# Antibody Fv variants against a Nocardia copper-binding protein

The target was a copper-binding protein from Nocardia.

Target sequence: MTPRRGWGTKRQALTTLAALSALALAACSSGGGDPGAATDRESAITSSPGNSTQIAVSENEFSINIANPPSTAGAYTFVVENSGSVSHDLAIEGPGVESRRTPRIERGESGELAVDLEPGTYTLWCSVGNHRELGMSTEIIVS

Starting Fv, with the heavy chain (HC) and light chain (LC) each numbered sequentially: VH: QVQLVQSGAEVKKPGASVKVSCKASGYTFTQYIIHWVRQAPGQGLEWMGYIYPNNFDTKYNEKFRGKATMTSDTSASTAYMELSSLRSDDTAVYYCARFDLEIVAMDYWGQGTTVTVSS VL: DIVMTQSPSTLSASVGDRVTITCKASQDIKSFLAWYQQKPGKAPKLLISDASTLQSGVPSRFSGSGSGTEFTLTISSLQPDDFATYFCQQSDTGQGTFGQGTKLEIK

All structures and binding outcomes described here were computed, not measured.

## Light-chain loops near target E133 and L134

The first variant, LC F32->Y, was a far poorer predicted binder than the starting design. In CDR-L1, the phenylalanine had rested against target G129, N130 and E133, whereas the tyrosine variant could not be placed reliably on the target. Tyrosine adds only a hydroxyl, which suggests that the site had little room for an extra polar group.

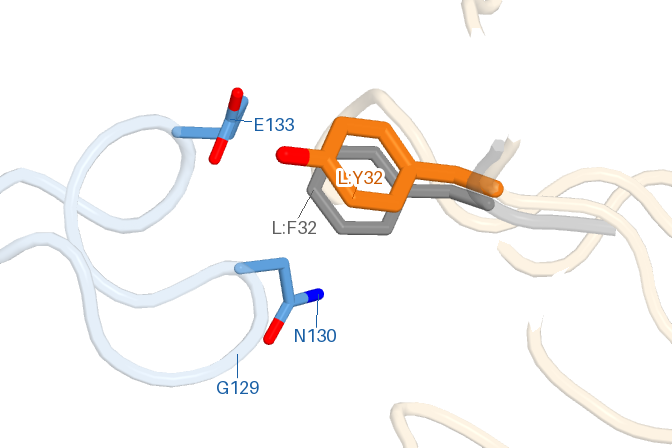
LC F32->Y beside target G129, N130 and E133, with the old side chain in gray, the new one in orange and target residues in blue. Here and below, any dashes link polar atoms that lie close in one sampled model; only those that persist from model to model count as bonds in the text.

LC D92->L, in CDR-L3, was predicted to improve binding and became the running best. The aspartate had held a negative charge close to the likewise negative target E133. Leucine instead packed against that glutamate, and the pose shifted. The gain probably came from exchanging a repulsion for a neutral packing contact.

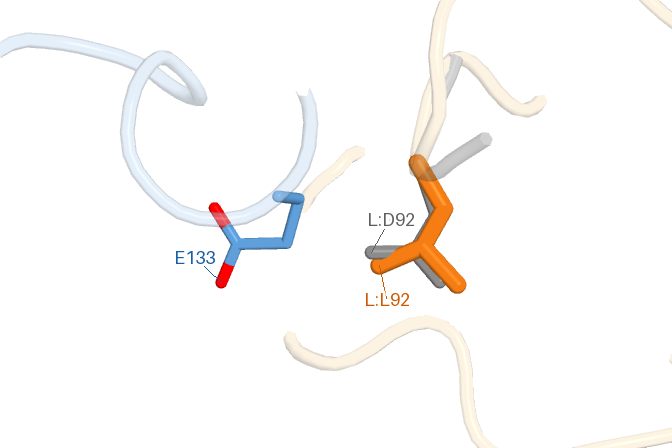
LC D92->L next to target E133.

On this new background, LC G94->W gave a much poorer predicted binder and was dropped. The CDR-L3 glycine had only grazed target N130 and L134. Tryptophan made fuller contact with L134, but the Fv moved and HC N54 lost its hydrogen bond to target E61. Accommodating the large ring may have cost more elsewhere than it gained locally.

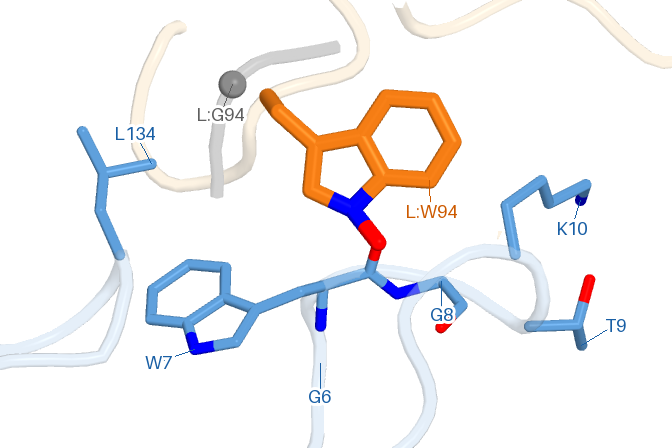
LC G94->W with target L134 and the target stretch from G6 to K10.

## The target G129 to H131 stretch and the interface rim

The CDR-H3 swap HC V104->G was predicted to impair binding severely. Valine had lain against target G129 and N130, and without it no dependable bound arrangement emerged. Glycine removes that packing surface and makes a loop more flexible, and either effect could have contributed.

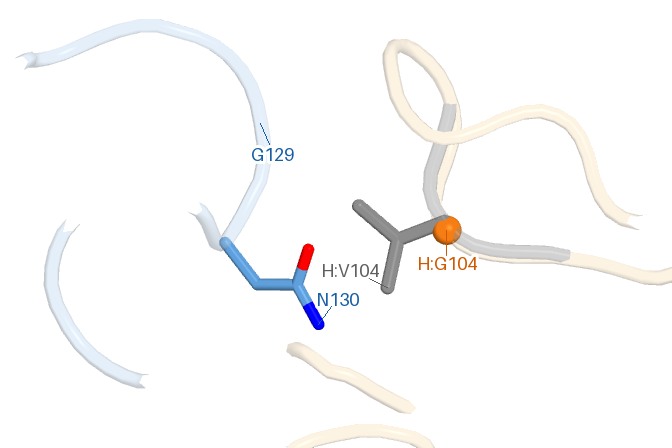
HC V104->G beside target G129 and N130.

LC F32->P also produced a far poorer predicted binder than the running best. The aromatic ring that had covered target G129, N130 and E133 was gone, and the placement of the Fv became uncertain. Proline offers a much smaller surface and constrains the backbone. Together with the tyrosine result, this pointed to a close fit for phenylalanine.

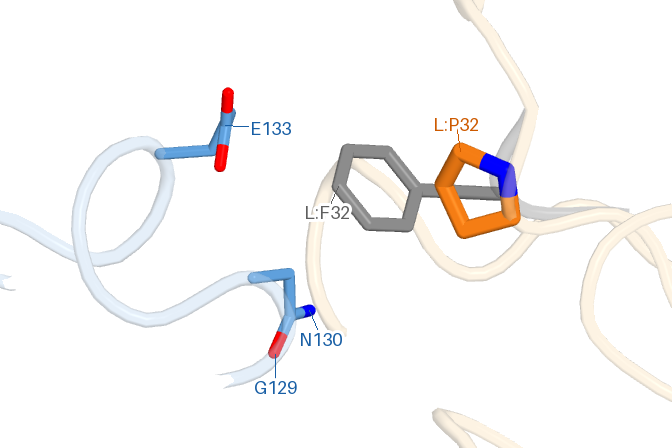
LC F32->P with target G129, N130 and E133.

Predicted binding was essentially unchanged by HC T30->L, in CDR-H1, and threonine was retained. Both side chains only brushed target S85, so the added hydrophobic surface apparently had little to engage. A hydrogen bond from HC N55 to the backbone of target E61 disappeared without evident cost.

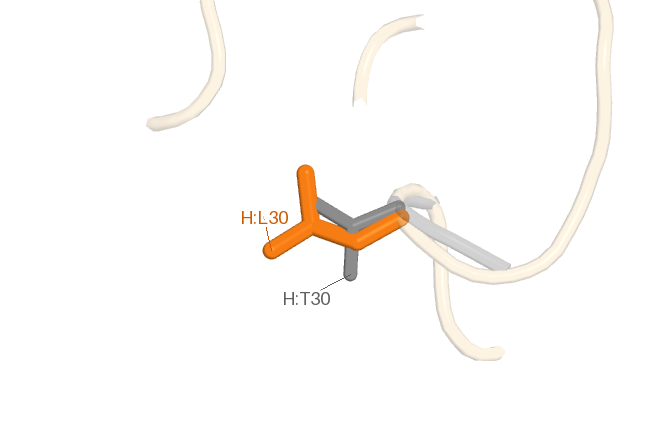
HC T30->L, with no target residue near enough to be drawn.

HC L101->I was predicted to impair binding greatly. This CDR-H3 leucine had packed against target F62 while its backbone hydrogen-bonded to target H131. The isoleucine variant yielded no trustworthy pose. Because the two residues match in size and are both hydrophobic, shape was the likely cause: isoleucine branches closer to the backbone, where it might disturb both contacts.

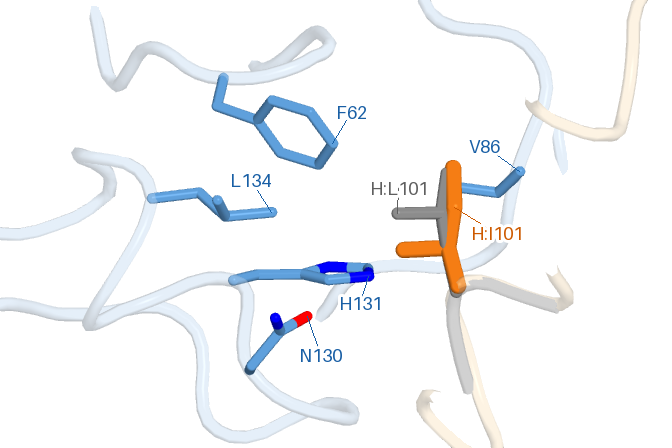
HC L101->I among target F62, V86, N130, H131 and L134.

The CDR-H2 variant HC D57->E was neither a better nor a poorer predicted binder and was not carried forward. Neither acid made a persistent contact with the target, consistent with an extra methylene making little difference here.

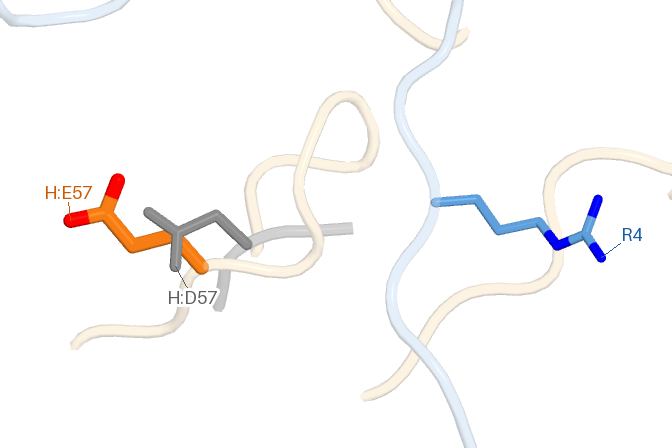
HC D57->E with target R4.

## Contacts at target N130, E61 and S85

LC L92->I gave a better predicted binder, which became the running best. Isoleucine kept the packing that leucine had made with target E133 and, in a shifted pose, added a hydrogen bond from its backbone to target N130. Branching near the backbone may have positioned CDR-L3 for this bond. The bond between HC N55 and the backbone of target E61 was lost, again suggesting that it was dispensable.

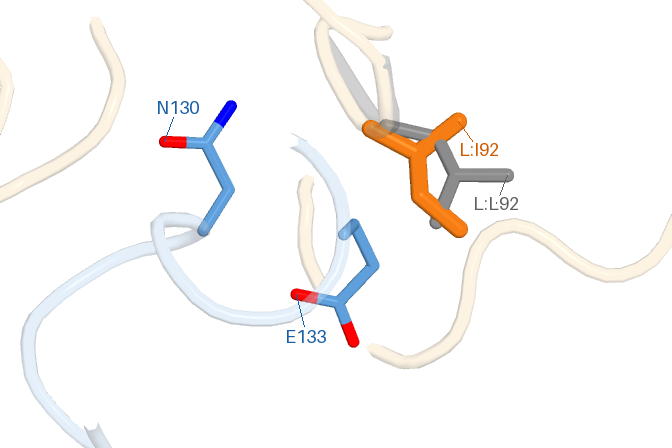
LC L92->I beside target N130 and E133.

Added to that design, HC N54->F in CDR-H2 was predicted to improve binding and was carried forward. Asparagine had hydrogen-bonded to target E61 and S85 and packed against the latter. Phenylalanine gave up those bonds and lay across target E61, G84 and S85. As the pose adjusted, the HC T30 backbone and HC Y52 each gained a hydrogen bond to target S85, and HC Y52 gained packing against target F62. A flat ring plausibly suited the exposed backbone of this glycine-serine stretch, although the neighbors' new contacts may also account for the gain.

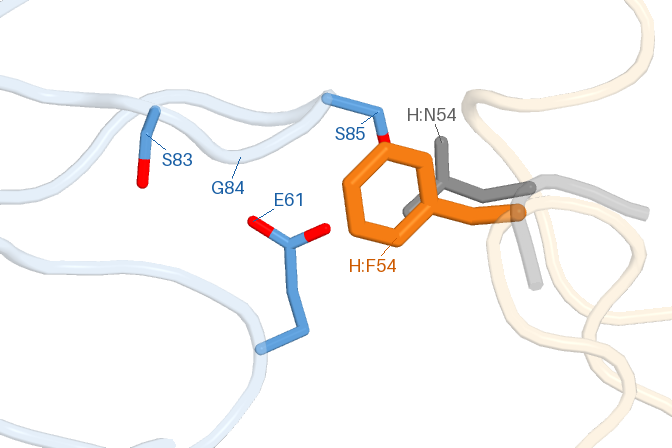
HC N54->F with target E61, S83, G84 and S85.

## CDR-L3 and CDR-H3 around target N130 and L134

With LC I92 and HC F54 in place, LC G94->L left predicted binding about level, so glycine stayed. Leucine packed against target L134, which glycine had scarcely reached. However, the pose moved, removing the packing of HC Y52 with target F62, the packing of HC F54 with target E61, and the backbone bond from LC I92 to target N130. The gain and the losses appeared to cancel.

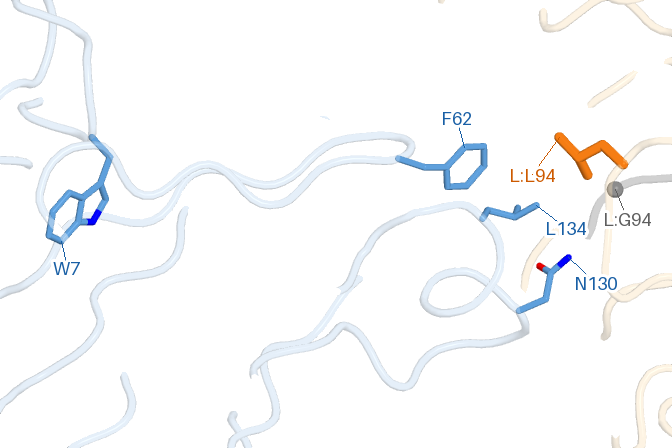
LC G94->L with target W7, F62, N130 and L134.

A far poorer predicted binder resulted from HC V104->H. Where valine had sat against target G129 and N130, histidine made only glancing contact. The Fv shifted, and both HC T30 and HC Q31 lost their hydrogen bonds to target S85, with HC Q31 losing its packing there too. Since both glycine and the larger, more polar histidine fared badly, the position seemed to require a compact hydrophobic side chain.

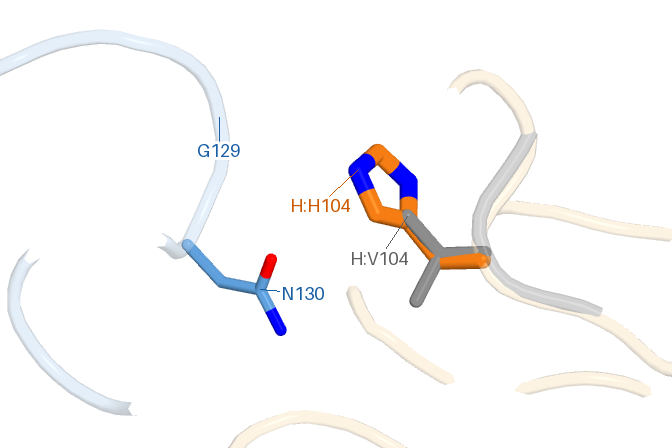
HC V104->H beside target G129 and N130.

LC G94->W, repeated on the current running best, made no appreciable difference to predicted binding and was not kept. This time tryptophan, like glycine, only skimmed target L134, and HC T30 gained a hydrogen bond to target R107. The earlier large penalty therefore seemed to depend on the background. The HC N54 bond broken before was no longer there to lose, but LC 92 had also changed, so the tolerance could not be assigned to either swap alone.

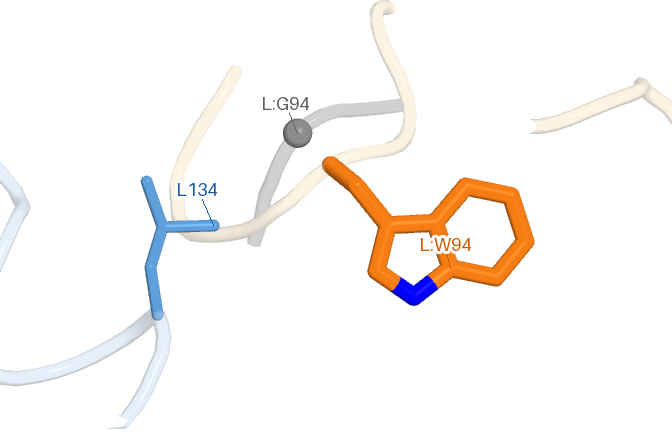
LC G94->W next to target L134.

## The base of CDR-H2 and the contact with target R104

HC Y50->D was predicted to impair binding sharply. The CDR-H2 tyrosine had no lasting contact with the target, yet the aspartate variant could not be positioned with confidence. Direct contacts did not explain this result. The ring may have supported neighboring binder loops in a way that a small, charged side chain could not.

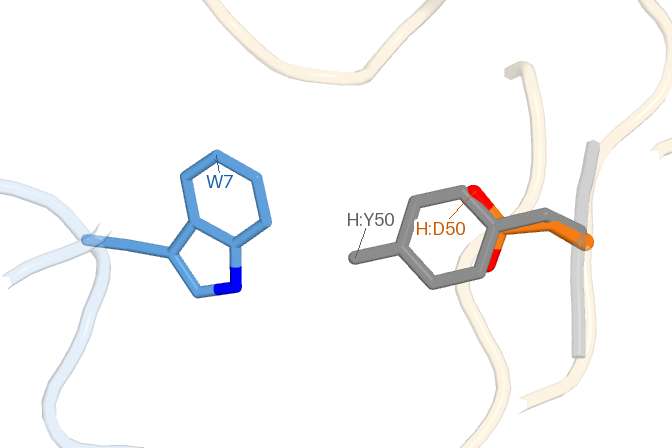
HC Y50->D with target W7.

The CDR-H3 variant HC E102->Y was a poorer predicted binder than the running best. Glutamate had formed a salt bridge with target R104, hydrogen-bonded to both the side chain and backbone of target S87, and packed against target V128. Tyrosine preserved only the V128 contact. Its ring apparently could not compensate for the lost charge pairing and hydrogen bonds.

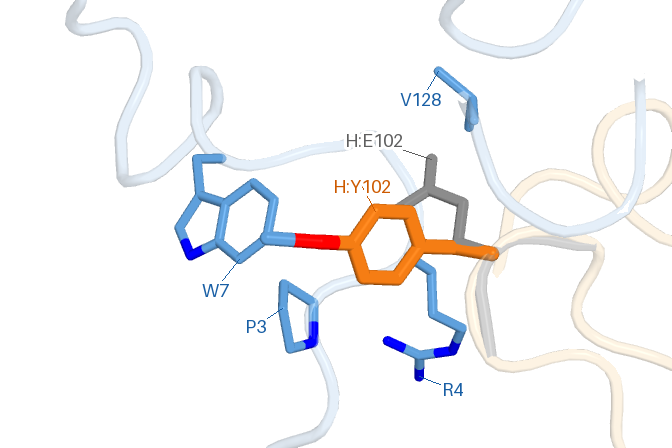
HC E102->Y with target P3, R4, W7 and V128.

## The whole interface

The best design overall carried LC D92->I, reached by way of leucine, and HC N54->F. It was a far better predicted binder than the starting Fv, and its interface was modelled with confidence.

Final sequence: VH: QVQLVQSGAEVKKPGASVKVSCKASGYTFTQYIIHWVRQAPGQGLEWMGYIYPFNFDTKYNEKFRGKATMTSDTSASTAYMELSSLRSDDTAVYYCARFDLEIVAMDYWGQGTTVTVSS VL: DIVMTQSPSTLSASVGDRVTITCKASQDIKSFLAWYQQKPGKAPKLLISDASTLQSGVPSRFSGSGSGTEFTLTISSLQPDDFATYFCQQSITGQGTFGQGTKLEIK

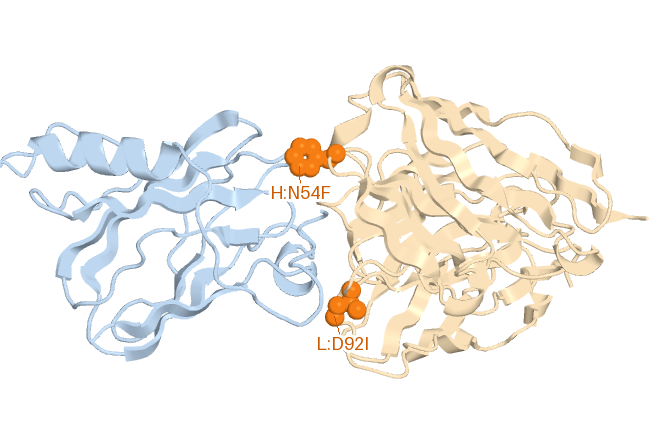
The final complex, with the target in pale blue, the binder in pale orange and the side chains that differ from the start as orange spheres.

The predictions favored a closely fitted core built from CDR-H3 and CDR-L1. It called for leucine at HC 101 against target F62 and V86, a compact valine at HC 104 against target G129 and N130, and phenylalanine at LC 32 over target G129, N130 and E133. An acidic side chain at HC 102 supplied the polar anchor at target R104 and S87.

Beside target E133, the predictions preferred a neutral, branched hydrophobic residue at LC 92, with isoleucine ahead of leucine. Over target E61, G84 and S85, they preferred an aromatic ring to asparagine at HC 54. HC Q31, HC Y52, the LC S91 backbone and the salt bridge from LC K30 to target E133 also took part in the modelled interface, although none was varied.

The changes to avoid, on these predictions, were placing a negative charge beside target E133, reshaping the core side chains even subtly, removing the HC 102 carboxylate and replacing HC Y50 with aspartate. The swaps tried at HC 30 and HC 57 offered nothing, and extra bulk at LC 94 was neutral at best.